# A nanobody against a DUF5615 protein from Chlorobiaceae

The surface covered by this nanobody, on a DUF5615 domain-containing protein from Chlorobiaceae, comprised a helix, the strand following it and nearby loops. Charged side chains bordered a patch of proline and isoleucine. Every structure and binding outcome described here was computed, not measured.

Target sequence: MEQTPLRPLGEVMAMIEALGHEVTYAYDDLVFINHNDFLLQFDAAEPNALALFFNTECNAAEADHVAARMIPEGIEKGLIIRRKGTYTMTEAESDNLQITFNP

Starting nanobody: EVQLVESGGGLVQPGGSLTLSCAASGFTDNNYSIAWYRQAPGKKRELVAGINPKLRPVYMDSVKGRFTISRDNAKNSVYLQMNSLRAEDTAVYYCAAYERSGIYYTTYWGQGTLVTVSS

Predicted starting complex, target first:
């Protein structure tokens, strides 16, 4: 059975830990890494594919370095990681946070 | 010292097939992952398929069921069988190898091989 877990969060966490990073929070289709440095979003159609977004405040050279390590580690874990863009996180009303994606 | 050489690109009609080869040399063992990327004119290079040392493949959604990646460790070669080709598959195809050192990877690139799908 190709899709016995719908979303392979365990494999994603193993990938992130193998790279020396920490999953800080996971909510819905989003996985936040190293607090607010970057995130992964599960693809709606393919359970083993994730989009990689960097906080706009992340240094571009550091983002390139993270992406260059994550893609091959994803292959090791059976995941397709696609760098798609950046995001911003802002505080909304009533202590809610808003995420705006810039693909 | 490490070298990747792609071959097998060419002109093919829609619905046709091609097999791409990536010959790897200069590695000391087989403990590296290999991936195929493609880059169409004016677009970013994108991952098409990858295969780890334990021969577990991954594919981008748009090629699943049409493309098959395989690896022959005895020949230090990786292959991409492309079937049911479409015009949007037109691109320069690159192989890349990822060699792990601790938590870091060194990435090696081939020179690319052109695939054109056209009537």
């Amino acid at each position: 059975m190709e899709q016995t877990p719908l979303r392979p969060l365990g494999e994603v966490m193993a990938m992130i830990e193998a790279l020396g990073h920490e999953v800080t929070y996971a909510y819905d289709d989003l996985v936040f890494i190293n607090h607010n440095d970057f995130l992964l979003q599960f693809d709606a159609a393919e359970p083993n594919a994730l989009a990689l977004f960097f906080n706009t405040e992340c240094n571009a050279a550091e983002a390139d370095h993270v992406a260059a390590r994550m893609i091959p580690e994803g292959i090791e874990k059976g995941l397709i990681i696609r760098r798609k863009g950046t995001y911003t996180m802002t505080e909304a009303e009533s202590d809610n946070l808003q995420i705006t994606f810039n693909p | 010292e490490v070298q990747l050489v792609e071959s097998g690109g060419g002109l093919v009609q829609p619905g046709g097939s091609l097999t791409l080869s990536c010959a790897a040399s200069g590695f000391t063992d087989n403990n590296y992952s290999i991936a195929w990327y493609r880059q169409a004119p004016g677009k970013k290079r994108e991952l098409v398929a990858g295969i780890n040392p334990k021969l577990r493949p991954v594919y981008m959604d748009s090629v699943k069921g049409r493309f098959t990646i395989s690896r022959d460790n005895a020949k230090n070669s990786v292959y991409l069988q492309m079937n049911s080709l479409r015009a949007e598959d037109t691109a320069v195809y690159y192989c890349a190898a990822y060699e792990r050192s601790g938590i870091y990877y060194t990435t090696y690139w081939g020179q690319g091989t052109l695939v054109t799908v056209s009537s």

Residues are numbered sequentially along each chain, without an antibody scheme. Initially, the binder's CDR3 lay along the target helix from His65 to Ile75, CDR1 and CDR2 met Glu76, and CDR2 and the framework covered Ile80. Each mutant was made from and compared with the incumbent, the best design so far.

## Tyr59Ala/Tyr98Arg

Tyr59 in CDR2 grazed target Glu46 and Ile80, while Tyr98 in CDR3 rested on target Pro72 and Ile75. With alanine and arginine in their places, the mutant ranked far lower. No reliable pose emerged. A charge on the nonpolar patch may have been costly, but neither swap was isolated.

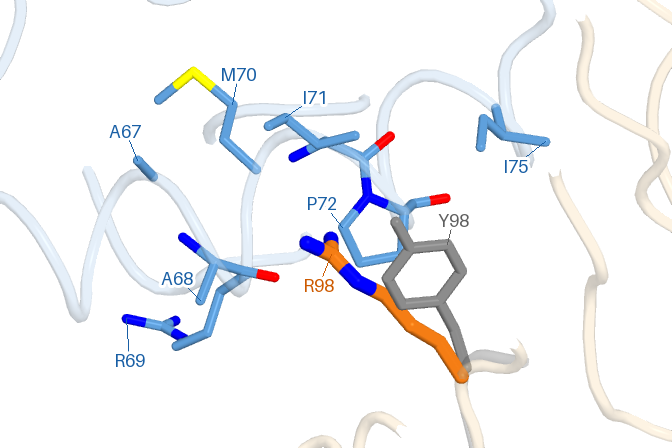
Tyr98Arg overlaid on the earlier pose, with the old side chain gray, the new one orange and target residues, including Pro72 and Ile75, blue. These views use one predicted model apiece and draw its polar contacts as dashes; the discussion ignores those that don't recur across predictions.

## Tyr104Glu

Glutamate replaced CDR3's Tyr104, which lay against target His65 and Arg69. The mutant came out far ahead in the prediction and became the incumbent. Glu104 hydrogen-bonded to His65, and binder Tyr105 gained contact with Arg69. An acid probably suited this basic end of the helix.

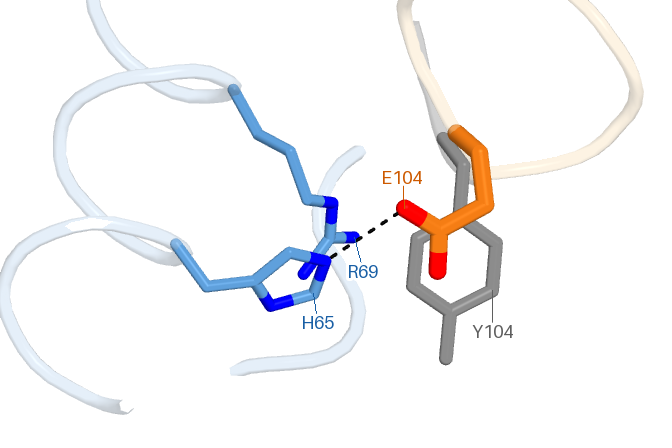
Tyr104Glu beside target His65 and Arg69.

## Tyr59Glu/Tyr105Asp

Acids replaced Tyr59, which brushed target Ile80, and CDR3's Tyr105, which covered target Arg69, Pro72 and Glu73 and hydrogen-bonded to the last. Predicted binding was far worse. The model found no convincing placement, perhaps because ring packing was lost and negative charge added near target glutamates.

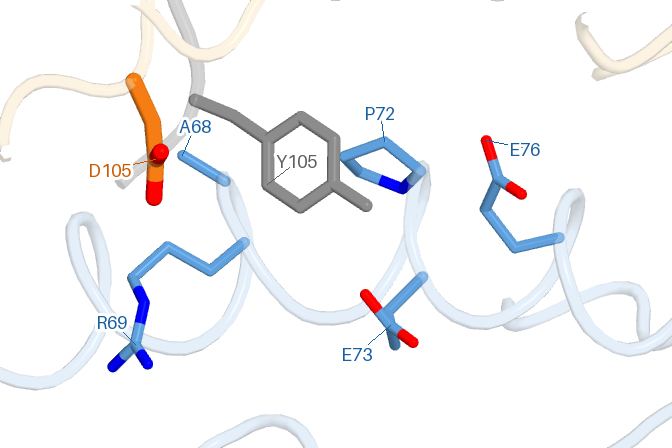
Tyr105Asp overlaid on the earlier pose, near target Arg69, Pro72 and Glu73.

## Gly50Val

Gly50 in CDR2, in marginal contact with target Ile75, became valine. The mutant underperformed badly in silico. Its pose was uncertain, and there may have been no room for a branched side chain.

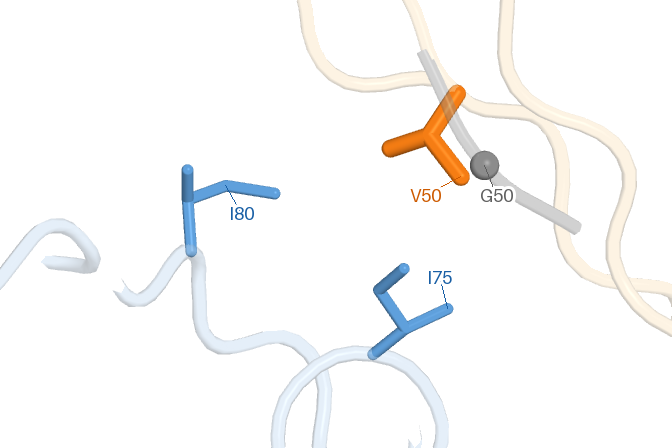
Gly50Val near target Ile75 and Ile80.

## Val58Trp

CDR2's Val58, nestled against target Ile75, Gly78 and Ile80, was swapped for tryptophan. This mutant fell far behind in the prediction. It lacked a dependable pose, suggesting that the indole overfilled the space.

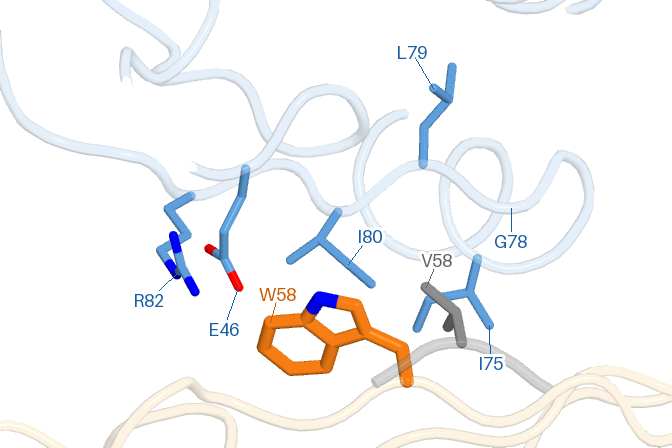
Val58Trp among target Ile75, Gly78 and Ile80.

## Tyr98Met/Tyr105Phe

Methionine replaced Tyr98 over target Pro72 and Ile75, and phenylalanine replaced Tyr105 over Arg69, Pro72 and Glu73. The pair ranked far lower. Met98 kept both partners, while Phe105 lost the hydrogen bond to Glu73 and traded Arg69 for Glu76. That target glutamate gained a salt bridge with binder Arg100 but lost its bond to binder Ser33. Either swap could have been responsible.

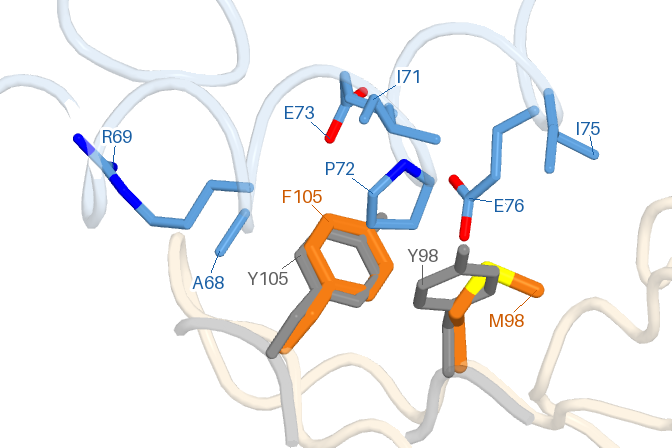
Tyr98Met/Tyr105Phe along target Pro72, Glu73, Ile75 and Glu76.

## Tyr98Met

The methionine swap was next made alone, removing the ring from target Pro72 and Ile75. By the model, binding was far less likely. Met98 touched the same residues, so the contacts left the drop unexplained, though a rigid ring may have fitted better.

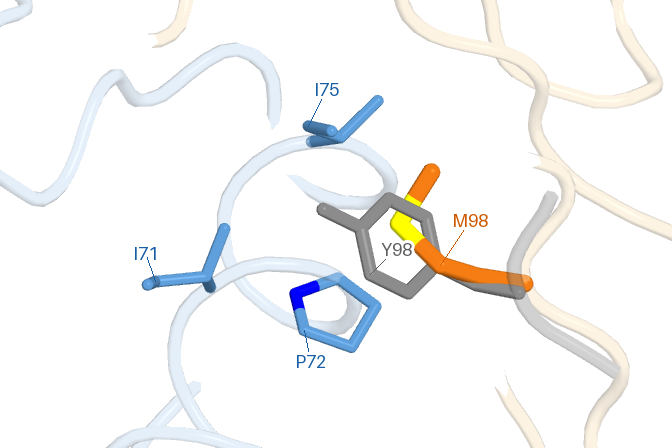
Tyr98Met beside target Ile71, Pro72 and Ile75.

## Asn52Phe/Tyr98Ile

CDR2's Asn52 leaned on target Glu76 and hydrogen-bonded to its backbone, while Tyr98 covered Pro72 and Ile75. Substituting phenylalanine and isoleucine left the mutant far behind in the prediction. No trustworthy pose resulted, possibly through loss of the amide, the tyrosine ring or both.

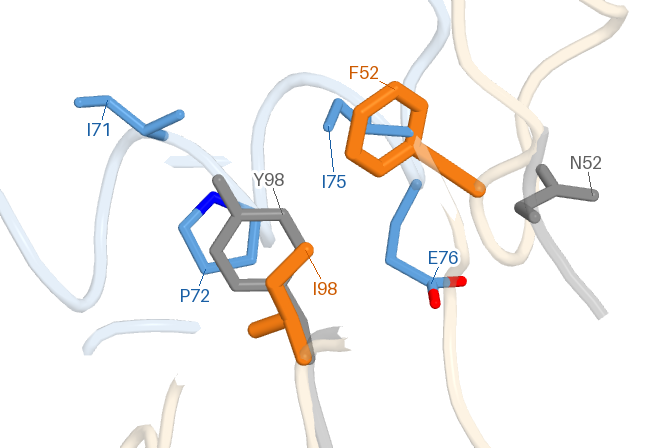
Asn52Phe/Tyr98Ile overlaid on the earlier pose, near target Pro72, Ile75 and Glu76.

## Tyr59Ile/Arg100Asn

Tyr59, at the edge of target Ile80, became isoleucine, and CDR3's Arg100, salt-bridged to target Glu73, became asparagine. The mutant ranked much lower. Ile59 stayed peripheral and Asn100 found no lasting partner. Binder Tyr98 left target Ile75, and binder Ile103 lost its backbone hydrogen bond to target Arg69. Losing the bridge plausibly loosened CDR3, although the swaps were not separated.

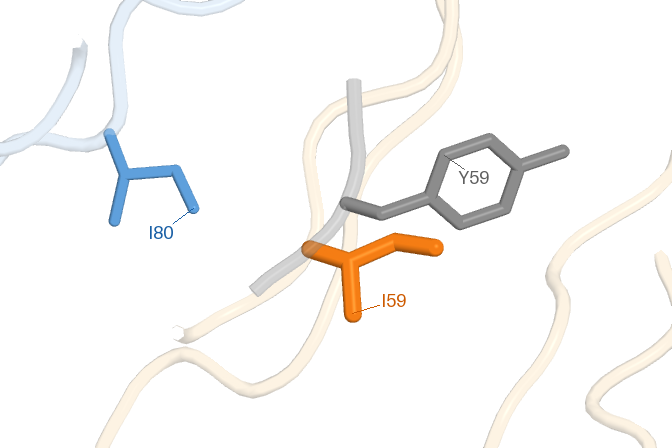
Tyr59Ile beside target Ile80.

## Arg100Asp

Aspartate reversed the charge of Arg100, the partner of target Glu73. The mutant was predicted to bind far worse. Asp100 made no stable contact, and binder Ser33 and Asn52 both released target Glu76, although Tyr98 gained target Ile71. Repulsion from Glu73 may have shifted the loops.

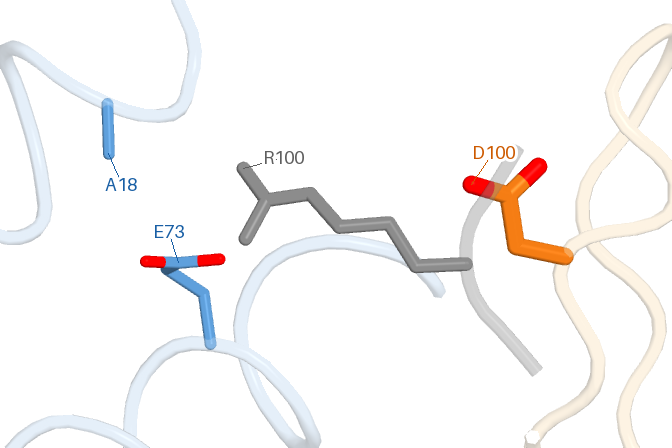
Arg100Asp near target Ala18 and Glu73.

## Val58Ser/Tyr59Lys

Serine replaced Val58 against target Ile75, Gly78 and Ile80, and lysine replaced Tyr59, which skimmed Ile80. This mutant underperformed in silico. Ser58 kept Ile80 and bonded to the Gly78 backbone but lost Ile75, whose backbone now bonded to binder Asn52. Lys59 remained marginal. The new hydrogen bonds perhaps failed to repay lost nonpolar contact, though lysine may also have contributed.

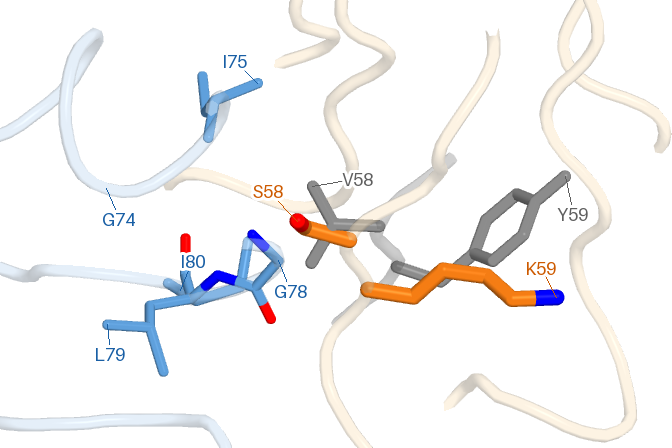
Val58Ser/Tyr59Lys near target Ile75, Gly78 and Ile80.

## Asn52Tyr

Asn52, which held the backbone of target Glu76, became tyrosine. The mutant ranked far below the incumbent. It adopted a different pose, with Tyr52 against target Leu9, Met13 and Ala26. The original site probably could not accommodate a ring in place of the small amide.

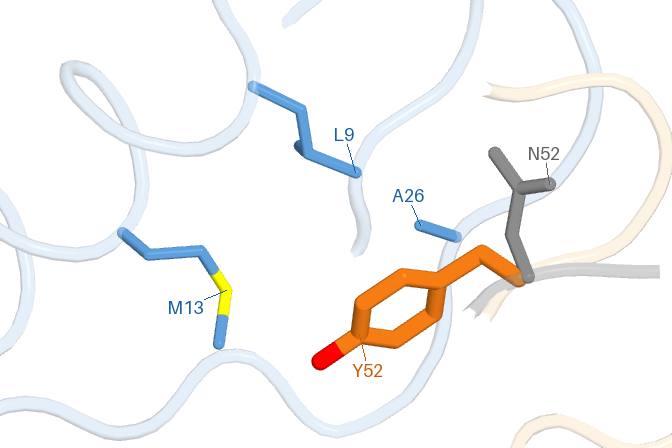
Asn52Tyr near target Leu9, Met13 and Ala26, with the old binder overlaid on the new pose.

## Glu104Tyr/Tyr105Asp

Glu104, bonded to target His65, reverted to tyrosine, while Tyr105, spanning target Arg69, Pro72 and Glu73, became aspartate. The model judged binding much less likely and offered no firm pose. An acid and a ring were still present, so their order apparently mattered.

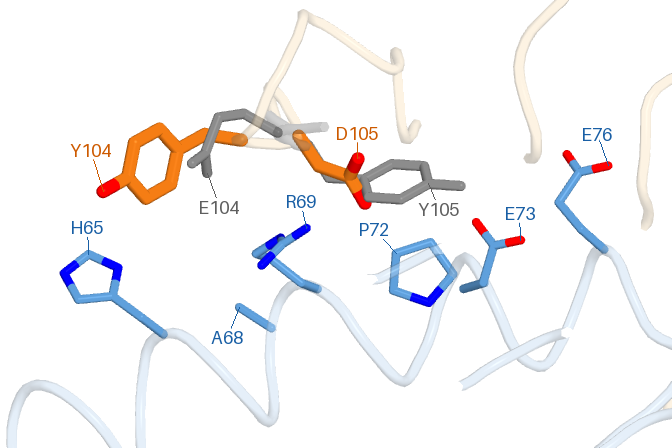
Glu104Tyr/Tyr105Asp along target His65, Arg69, Pro72 and Glu73.

## Glu104Thr

Threonine took the place of Glu104, the hydrogen-bond partner of target His65. The mutant came out behind in the prediction. Thr104 merely grazed target Arg69, and was presumably too short to reach His65, with no charge to attract either residue.

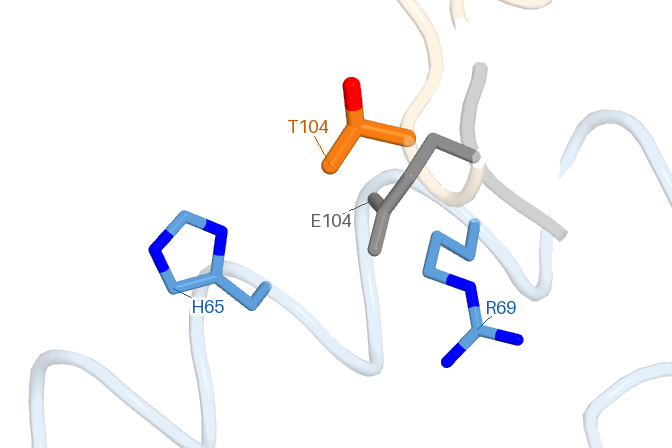
Glu104Thr beside target His65 and Arg69.

## Arg100Tyr

Arg100, paired with target Glu73, was swapped for tyrosine. The mutant underperformed heavily in silico. Tyr100 had no consistent partner, and the backbone bond from binder Ile103 to target Arg69 disappeared. Since a neutral residue also fared poorly, the salt bridge itself seemed important.

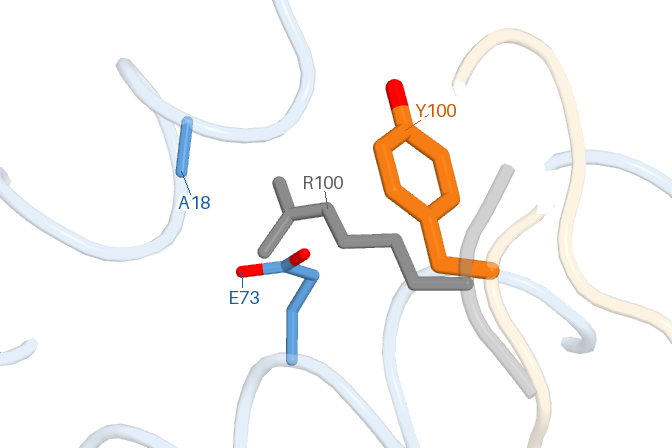
Arg100Tyr near target Ala18 and Glu73.

## Ile34Ala

Ile34 in CDR1, which had no persistent target contact, was shortened to alanine. The mutant ranked higher and became the incumbent, retaining Glu104. Ala34 only brushed target Ile75, too little to explain the gain, so the effect may have been indirect.

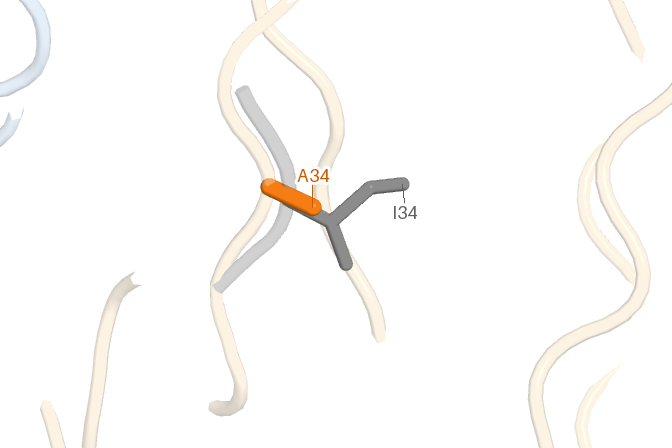
Ile34Ala, with no target residue close enough to draw.

## Tyr105Asp

Aspartate alone now replaced Tyr105, which lay across target Arg69 and Pro72 and bonded to Glu73. The mutant was predicted to bind much worse. Asp105 formed a salt bridge with Arg69 but abandoned the other two. Binder Ser33, Tyr98 and Ile103 also lost links to target Glu76, Ile75 and Arg69, respectively. One ion pair apparently could not replace the ring's broad support.

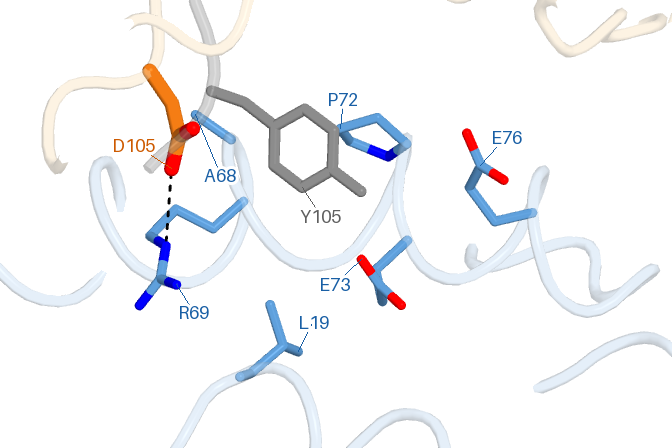
Tyr105Asp among target Arg69, Pro72 and Glu73.

## Ser33Ile/Pro53Ala

CDR1's Ser33 hydrogen-bonded to target Glu76, and CDR2's Pro53 rested against it. With isoleucine and alanine there, the mutant outperformed the incumbent in silico and succeeded it. Ile33 contacted target Pro72, Ile75 and Glu76, Ala53 had no regular partner, and binder Tyr98 relinquished Ile75. Wider nonpolar coverage plausibly outweighed the lost bond, but neither swap was tested alone.

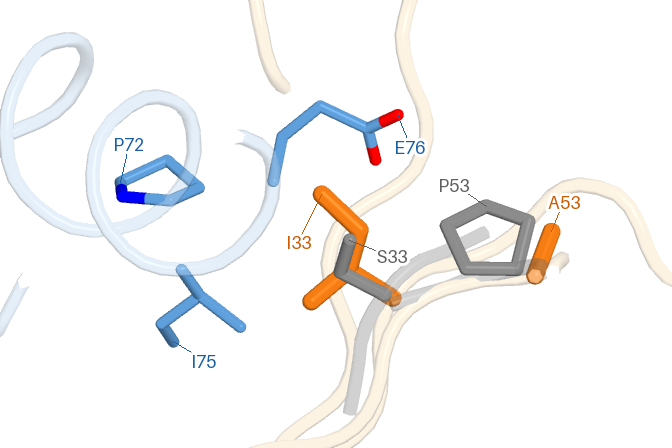
Ser33Ile/Pro53Ala near target Pro72, Ile75 and Glu76.

## Val58Tyr

Tyrosine replaced Val58, still seated on target Ile75, Gly78 and Ile80. The mutant ranked far lower. Tyr58 retained only Gly78, suggesting, as with tryptophan, that a large ring could not settle against the isoleucines.

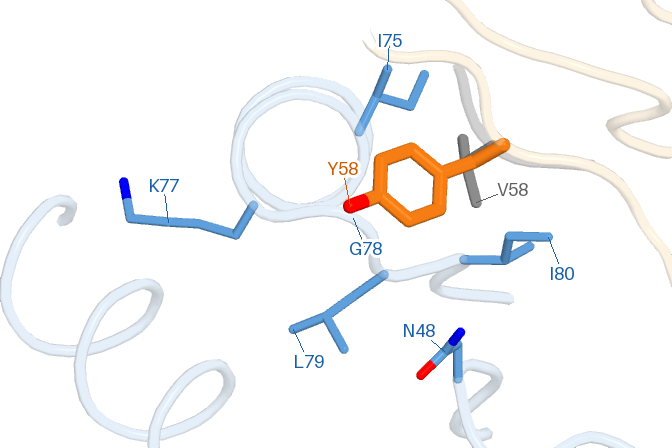
Val58Tyr near target Ile75, Gly78 and Ile80.

## The overall best and the target's preferences

The best design carried Ser33Ile/Ile34Ala/Pro53Ala/Tyr104Glu. It ranked far above the start, with a confidently predicted interface.

Final nanobody: EVQLVESGGGLVQPGGSLTLSCAASGFTDNNYIAAWYRQAPGKKRELVAGINAKLRPVYMDSVKGRFTISRDNAKNSVYLQMNSLRAEDTAVYYCAAYERSGIEYTTYWGQGTLVTVSS

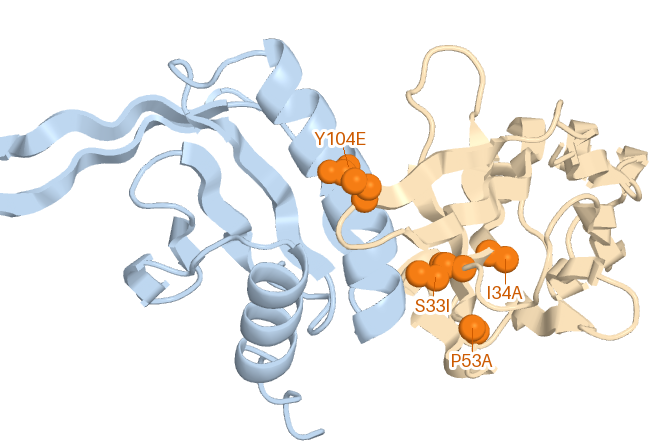
The final complex, with the target pale blue, the binder pale orange and side chains differing from the start as orange spheres.

On the target's nonpolar patch of Pro72, Ile75 and Ile80, the predictions favored aliphatic side chains at binder Ile33, Leu47 and Val58, with Tyr98 over Pro72. Nearby they favored small residues: Gly50, Ala34 and Ala53, the last tested only alongside Ile33.

Around that patch, they favored matched polar partners: binder Glu104 for target His65, Arg100 for Glu73, Asn52 for the Glu76 backbone, and the Ile103 backbone for Arg69. Binder Tyr105 combined both roles, laying its ring along the helix while bonding to Glu73.

The predictions disfavored aromatic bulk at binder positions 52 and 58, valine at 50, and giving up Tyr98, Arg100 or Tyr105, even where a new salt bridge formed in return.